A minibinder against a BTB domain-containing protein from Anisakis simplex

The starting design was a 69-residue minibinder that laid two helices and their connecting loop against a mostly helical site on a BTB domain-containing protein from Anisakis simplex.

Target sequence: MFSQPSMIEAEKGIIEIMDSDYISVRAMLEYMYCGSTVKIENNVESVLALSEKYAIKPLKEFCGNYLASKINTNNLGETAAIAEMYSSIPLIKRCARYLSENRISVLRSKGWEELKKHNPELAIRLLEHSM

Starting design: SSSSLLANLSPAERDRFLRELLEALAARREAGLPPVSEEIFEAVVARLFGEPGATDREIEEAIREVLGR

A model of the two together, with the target as the first chain:
């Protein structure tokens, strides 16, 4: 019944926030509902945050395994930052393993240059873990 | 105006409700029960995010089925 112009813009703002929460919360519920979810690929960090918030260890592992399966030279630093943010020791180890196995390619990559510039402490920790 | 269940609850109430829902879904799966129907699951999702469409009775029944009440 209510369709006022000012309320429409406020509700659109609310809807955009809920759409972001919607995608992540729905992905979490889908995982609990059927053991997998198709909405994770563009929302994995948000779903990981929800898994940590609600202490759903299998979902946290699912997100970590997904992230680990997508590690490449360009996203290694970002993936490691996510792993540290959510205290995922297994994912950090997978990042360090990737670095160790792909050292020349990673160290020559633009992604590594950006990591050293913007988060040099993480770059050092990754090198230490990869030894 | 539509009202989302999640938007109308305080943060603590939202967390408690979602925990109950997640626990119910997990318990159903661990008990080896078939998943609730897709229709029921979608009705619950619609209620959580304030989507219109189902009658209050249908939504109530869907939530009760998922929560095991």
């Amino acid at each position: 019944m209510f369709s006022q112009p000012s309320m429409i813009e406020a509700e659109k703002g609310i809807i955009e926030i809920m759409d972001s929460d919607y995608i992540s919360v729905r992905a979490m519920l889908e995982y609990m509902y059927c053991g997998s979810t198709v909405k994770i690929e563009n929302n994995v960090e948000s779903v990981l945050a929800l898994s940590e918030k609600y202490a759903i260890k299998p979902l946290k592992e699912f997100c970590g395994n997904y992230l680990a399966s997508k590690i490449n030279t360009n996203n290694l630093g970002e993936t490691a930052a996510i792993a540290e943010m959510y205290s995922s020791i297994p994912l950090i180890k997978r990042c360090a393993r990737y670095l160790s196995e792909n050292r020349i390619s990673v160290l020559r990559s633009k992604g590594w240059e950006e990591l050293k510039k913007h988060n040099p402490e993480l770059a050092i920790r990754l090198l230490e873990h990869s030894m | 105006s539509s009202s989302s269940l999640l938007a109308n609850l305080s943060p603590a109430e939202r967390d408690r409700f979602l925990r109950e829902l997640l626990e119910a879904l997990a318990a159903r799966r661990e008990a080896g029960l078939p998943p609730v129907s897709e229709e029921i699951f979608e009705a619950v999702v619609a209620r959580l995010f304030g989507e219109p469409g189902a009658t209050d009775r249908e939504i109530e029944e869907a939530i009760r089925e998922v929560l095991g009440r």

From the binder's first helix, Asp15, Leu18, Arg19 and Leu22 gathered around target Tyr54, while Leu21 and Leu25 met target Leu29 and Met32. The loop ran past target Tyr33. From the second helix, Phe41 lay against target Leu29, Glu30 and Tyr33, Glu42 paired with target Arg26, and Val45 and Phe49 reached target Tyr22.

All structures and outcomes described here were computed, and none was confirmed by experiment. Each trial altered the working design, meaning the best one so far, and its substitutions were kept only if the prediction improved.

Trial 1. Binder glutamate 42, which formed a salt bridge with target Arg26, was changed to glutamine. The variant's affinity was estimated to be close to that of the working design. Gln42 hydrogen-bonded to the same arginine, suggesting that a neutral polar partner could stand in for the charged one.

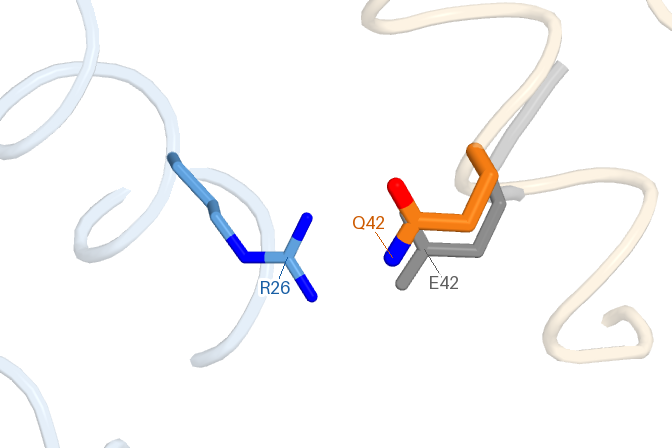
Glutamate 42 to glutamine beside target Arg26, with the old side chain in gray, the new one in orange and the target in blue. Throughout, dashed lines are the polar contacts of just the one model drawn; the discussion ignores those that don't recur across predictions.

Trial 2. Binder arginine 19, a first-helix residue resting against target Tyr54, was changed to alanine. Modelled in the complex, the variant appeared to be a weaker binder. Ala19 still touched the tyrosine, but a lone methyl group probably covered less of the ring than the arginine's long stem had.

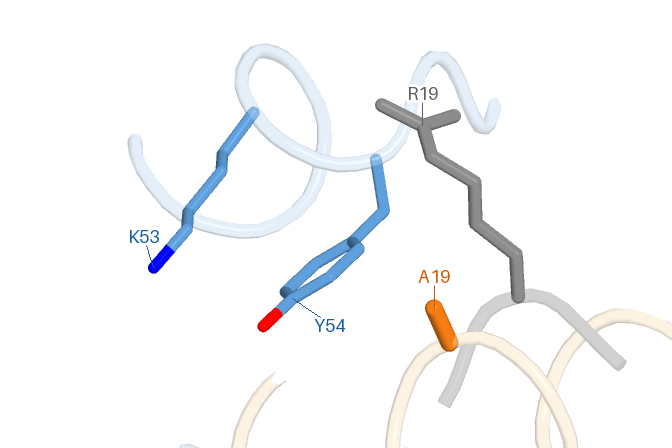
Arginine 19 to alanine, with target Lys53 and Tyr54.

Trial 3. Binder leucine 18, also against target Tyr54, was changed to methionine. This left the predicted hold on the target looser. Met18 kept the tyrosine contact and reached target Met28, but the backbone hydrogen bond from binder Glu38 to target Tyr33 disappeared. The longer, more flexible side chain may have seated the binder less well despite its added contact.

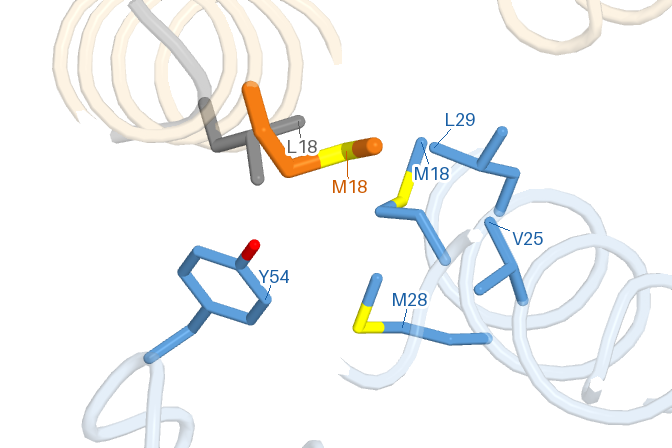
Leucine 18 to methionine, with target Met18, Val25, Met28, Leu29 and Tyr54.

Trial 4. Binder serine 1 was changed to tyrosine, and phenylalanine 49 to valine. The serine had no consistent contact, whereas the phenylalanine, in the second helix, lay against target Met18, Tyr22 and Val25. The modelling suggested that the pair loosened binding, and it gave no reliable placement for the binder. Removing a large ring from a hydrophobic patch was a plausible cause, although neither substitution was tried alone.

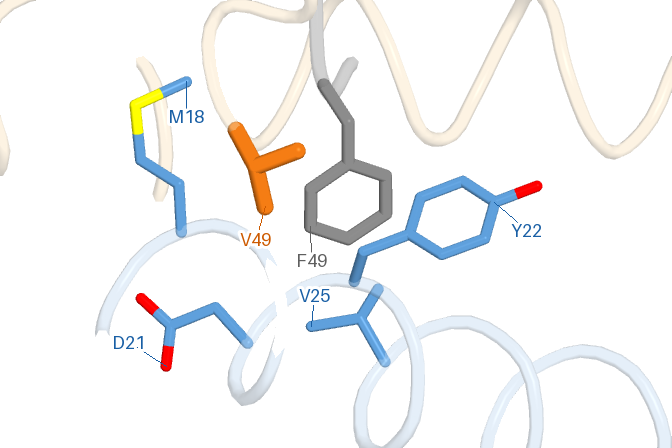
Phenylalanine 49 to valine, with target Met18, Asp21, Tyr22 and Val25.

Trial 5. Binder valine 36, a loop residue that both leaned on target Tyr33 and made a backbone hydrogen bond to it, was changed to glutamate. With this substitution, the binder was predicted to grip less well. Glu36 still touched the ring, but the binder shifted, losing the backbone hydrogen bonds from positions 36 and 38 and the contact from Pro35. Binder Val45 gained a contact with target Arg26. The compact, nonpolar valine had probably helped hold the loop in place.

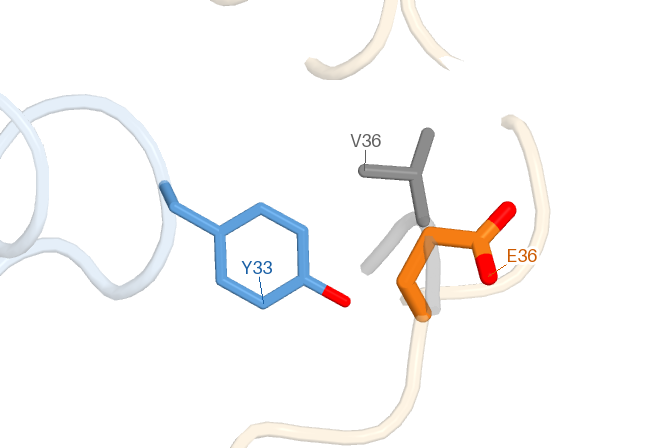
Valine 36 to glutamate, with target Tyr33.

Trial 6. Binder leucine 18, which lay against target Tyr54, was changed to arginine, and glutamate 51, a loop residue grazing target Tyr22, to alanine. Affinity was estimated to be far lower than that of the working design, and no dependable bound arrangement emerged. A charge at position 18 would be costly to bury among nonpolar side chains, but the effect of Ala51 could not be separated from it.

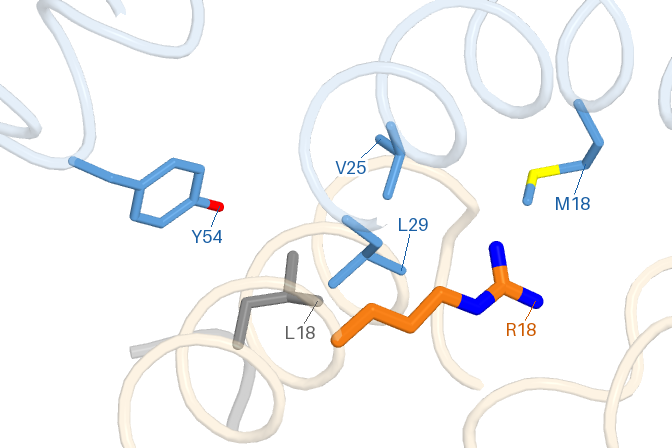
Leucine 18 to arginine, overlaid on the working design's pose, with target Met18, Val25, Leu29 and Tyr54.

Trial 7. Binder serine 37, in the loop and only brushing target Tyr33, was changed to methionine. The modelled variant seemed to bind more weakly. Met37 found no lasting partner, binder Glu38 lost its backbone hydrogen bond to target Tyr33, and binder Val45 came against target Arg26. Replacing a polar side chain with an unpartnered hydrophobic one may have unsettled the start of the second helix.

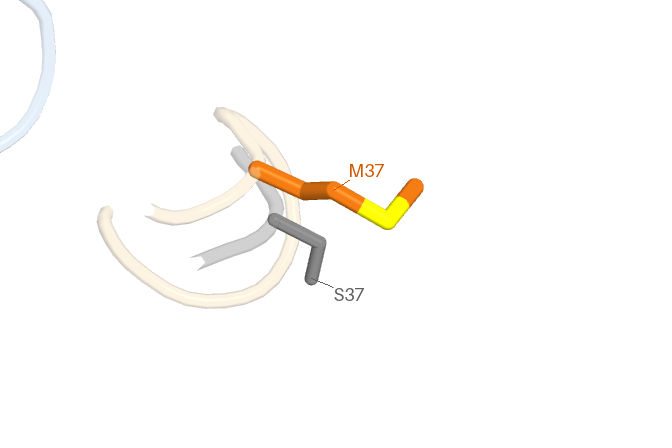
Serine 37 to methionine, with the earlier binder overlaid on the new pose and no target residue near enough to draw.

Trial 8. Binder leucine 22, nestled among target Met28, Tyr54 and Ile56, was changed to glutamine. The predicted hold became much looser, and the binder could not be placed with confidence. Glutamine is similar to leucine in size, so the likely fault was its polar amide, which would give up water to enter a largely nonpolar pocket.

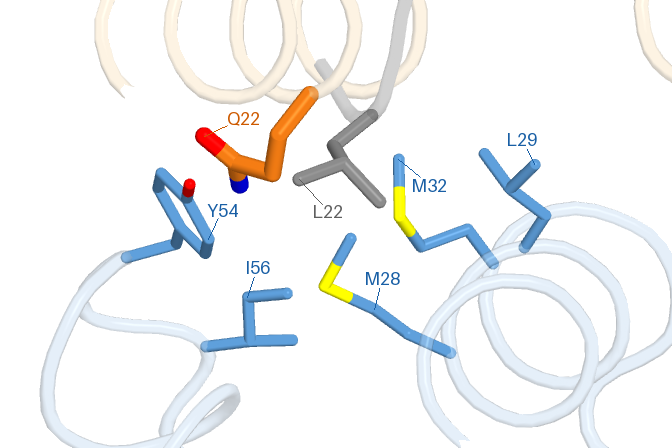
Leucine 22 to glutamine, with target Met28, Leu29, Met32, Tyr54 and Ile56.

Trial 9. Binder leucine 48, in the second helix and in marginal contact with target Leu29, was changed to alanine. The modelled complex suggested that binding loosened. Ala48 made no persistent contact, and the backbone hydrogen bond from binder Glu38 to target Tyr33 was lost. The leucine may have mattered as hydrophobic support for the residues that met the target more directly.

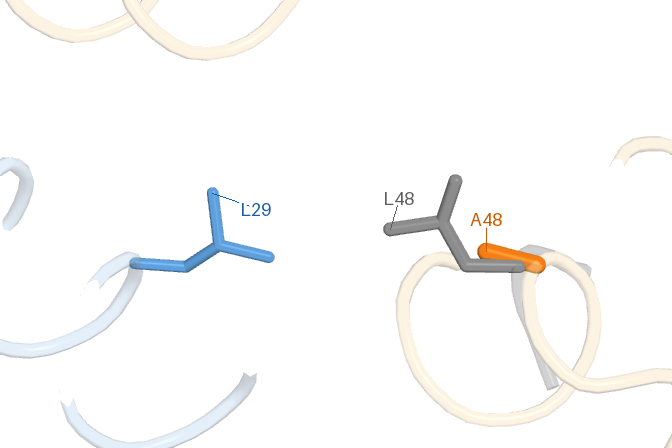
Leucine 48 to alanine, with target Leu29.

Trial 10. Binder glutamate 23, a first-helix residue with no regular target contact, was changed to alanine. The binder was predicted to grip better, and this variant became the working design. Ala23 did not engage the target either, so the contacts did not explain the gain. Alanine's strong preference for helices was one possible contribution.

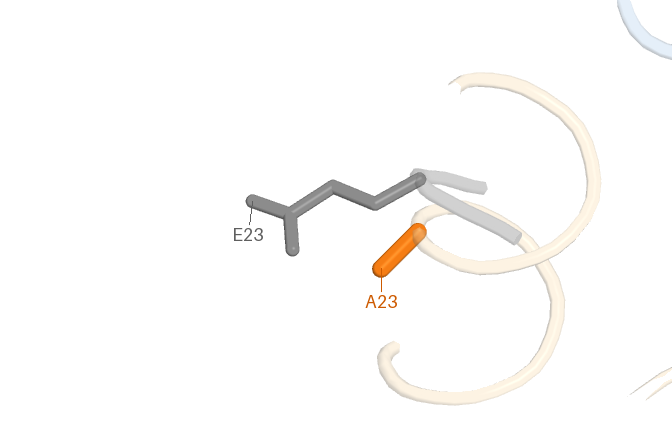
Glutamate 23 to alanine, with no target residue near enough to draw.

Trial 11. Binder leucine 21, which lay against target Leu29, was changed to glutamate. The variant's estimated affinity fell far below that of the working design, and its position on the target was uncertain. A carboxylate facing a leucine would have no partner for its charge, and it might also have disturbed the binder's own packing.

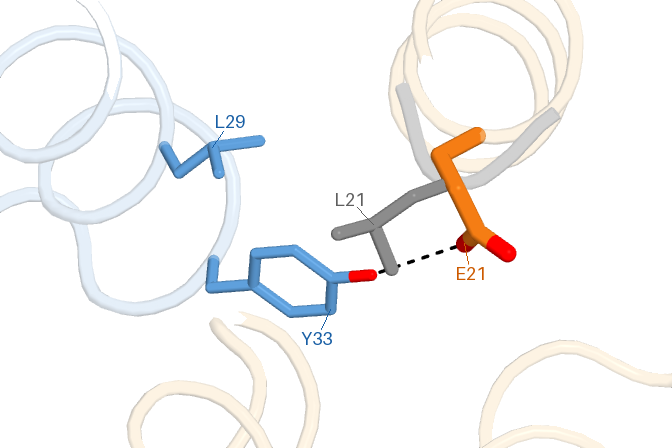
Leucine 21 to glutamate, with target Leu29 and Tyr33.

Trial 12. Binder leucine 25, in the first helix and touching target Met32, was changed to phenylalanine. Modelled with the target, the variant appeared to be a stronger binder, and Phe25 joined Ala23 in the working design. The ring spanned target Leu29, Met32 and Tyr33, while binder Leu21 gave up its contact with Leu29. The larger, flatter side chain probably filled this hydrophobic patch more completely.

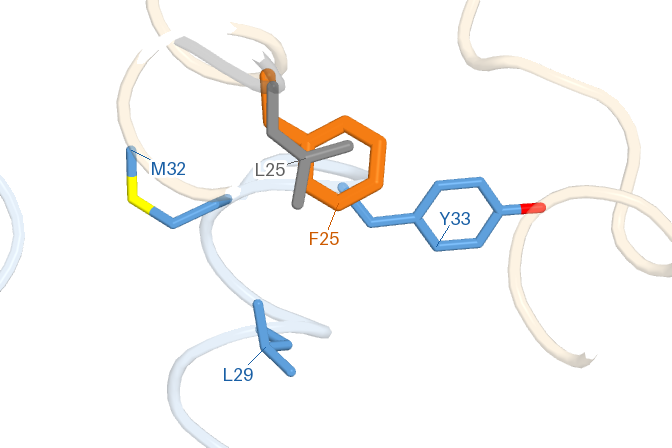
Leucine 25 to phenylalanine, with target Leu29, Met32 and Tyr33.

Trial 13. Binder arginine 19, still resting on target Tyr54, was changed to leucine. This left the predicted hold about as it was. Leu19 kept the contact, although binder Asp15 lost its hydrogen bond to the same tyrosine. Set beside the alanine result, this suggested that position 19 supplied nonpolar surface and did not need a positive charge.

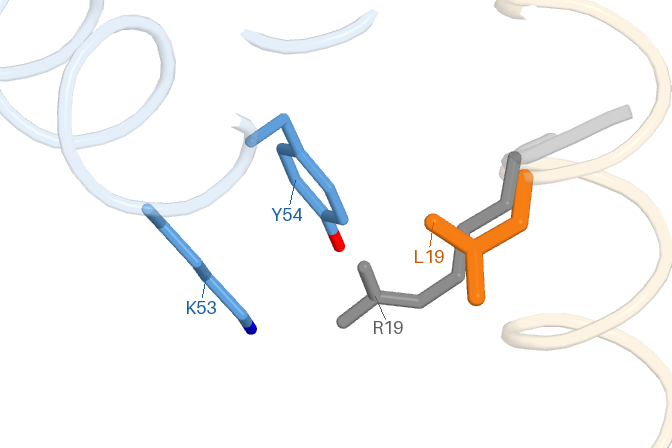
Arginine 19 to leucine, with target Lys53 and Tyr54.

Trial 14. Binder arginine 19, the neighbor of target Tyr54, was next changed to valine. The modelled complex suggested little change in binding, and the arginine stayed. Val19 also lay against the ring. A short branched side chain apparently offered enough surface, though alanine, tried in an earlier working design, had not.

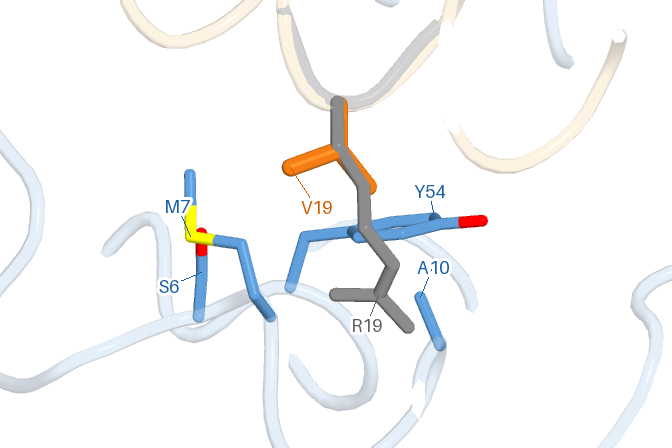
Arginine 19 to valine, with the earlier binder overlaid on the new pose, and target Ser6, Met7, Ala10 and Tyr54.

Trial 15. Binder serine 37, at the fringe of target Tyr33, was changed to glutamine. The binder was predicted to grip about as well as before. Gln37 had no stable contact, and binder Val36 lost both its packing and its hydrogen bond with that tyrosine. Meanwhile binder Leu22, Phe41 and Val45 gained contacts with target Met32, Arg26 and Tyr22, respectively. These changes may have balanced, and a polar side chain seemed better tolerated here than methionine had been.

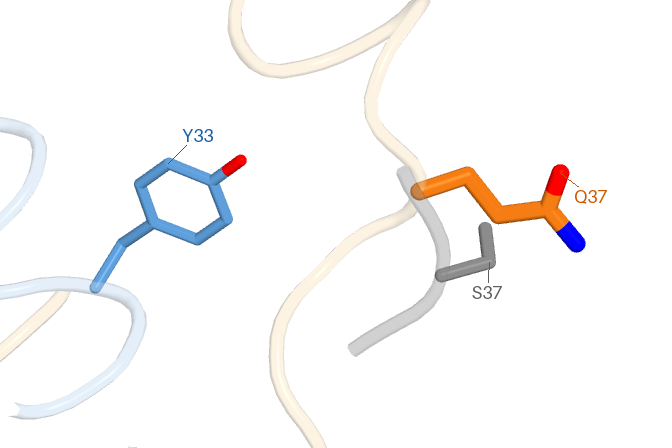
Serine 37 to glutamine, with target Tyr33.

Trial 16. Binder alanine 26, which skimmed target Met32, was changed to glutamate, and glutamate 42, the salt-bridge partner of target Arg26, to isoleucine. Affinity was estimated to be lower than that of the working design. Glu26 made no consistent contact, and Ile42 merely lay against the arginine. Binder Leu18 lost contacts it had by then made with target Met28 and Leu29, and binder Leu22 traded target Ile56 for Met32. A salt bridge from binder Asp15 to target Lys53 and packing of binder Glu38 on target Tyr33 evidently did not compensate. Either substitution could have been responsible.

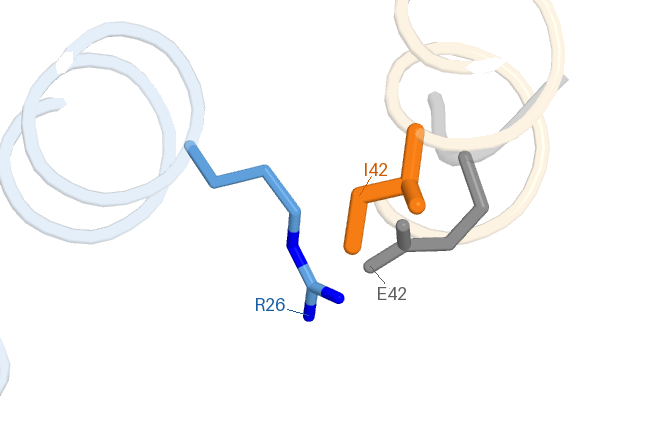
Glutamate 42 to isoleucine, with the earlier binder overlaid on the new pose, and target Arg26.

Trial 17. Binder leucine 48, lightly touching target Val25 and Leu29, was changed to aspartate. The predicted hold was far looser, with no trustworthy placement of the binder. Aspartate removed hydrophobic bulk, as alanine had, but also brought a charge and a poor fit to helices, which could account for the larger penalty.

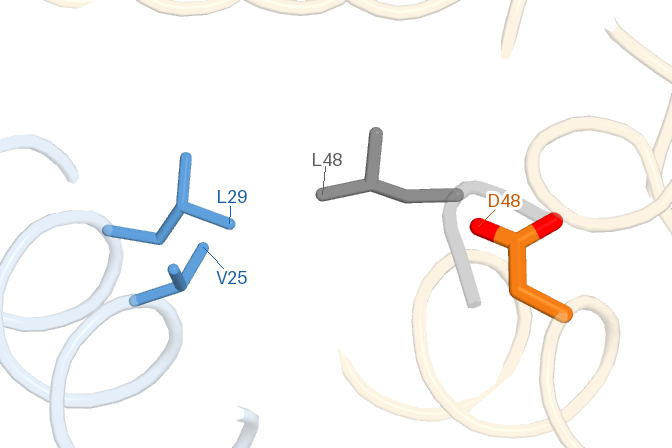
Leucine 48 to aspartate, overlaid on the working design's pose, with target Val25 and Leu29.

Trial 18. Binder aspartate 15, hydrogen-bonded to target Tyr54, was changed to glutamate, and alanine 54, a loop residue without regular target contact, to valine. The modelled complex suggested that the pair tightened binding, and both were kept. Glu15 preserved the hydrogen bond and also packed against the tyrosine, while Val54 made no steady contact. Glutamate's extra methylene offered a plausible explanation, but the trial did not isolate it.

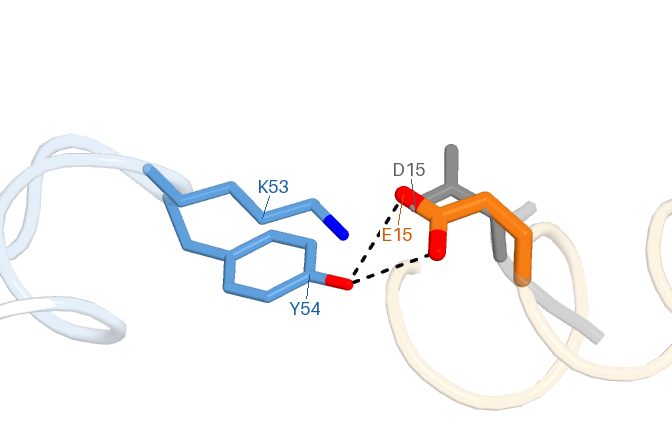
Aspartate 15 to glutamate, with target Lys53 and Tyr54.

The best design overall carried four substitutions: aspartate 15 to glutamate, glutamate 23 to alanine, leucine 25 to phenylalanine and alanine 54 to valine. It was predicted to bind far better than the starting design, and its interface was modelled with confidence.

Final design: SSSSLLANLSPAERERFLRELLAAFAARREAGLPPVSEEIFEAVVARLFGEPGVTDREIEEAIREVLGR

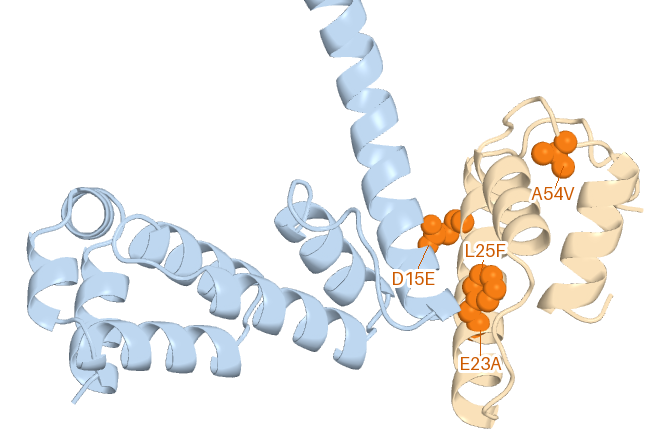
The final complex, with the target in pale blue, the binder in pale orange and the side chains that differ from the start as orange spheres.

The predictions favored a binder that covered the target's nonpolar surface from Val25 through Met28, Leu29 and Met32 to Tyr33 and Tyr54. The first helix carried much of this, with leucines at binder positions 18 and 22 and an aromatic ring at 25. Position 19 needed more bulk than alanine against target Tyr54, and glutamate at 15 offered that ring both packing and a hydrogen bond. Binder Pro35, Val36 and Phe41 enclosed target Tyr33, Phe49 covered target Tyr22 and Val25, and leucines at 21 and 48 were preferred despite limited direct contact.

Polar groups suited the rim. Glutamate or glutamine at binder position 42 served target Arg26, and serine or glutamine was acceptable at 37. In the final model, binder Arg14 also paired with target Asp21 and binder Arg29 hydrogen-bonded to the backbone of target Cys34, although neither was varied. The predictions argued against methionine at binder positions 18 and 37, glutamate at 36 and alanine at 19 or 48. They argued most strongly against replacing the leucines at 21, 22 and 48 with polar or charged side chains.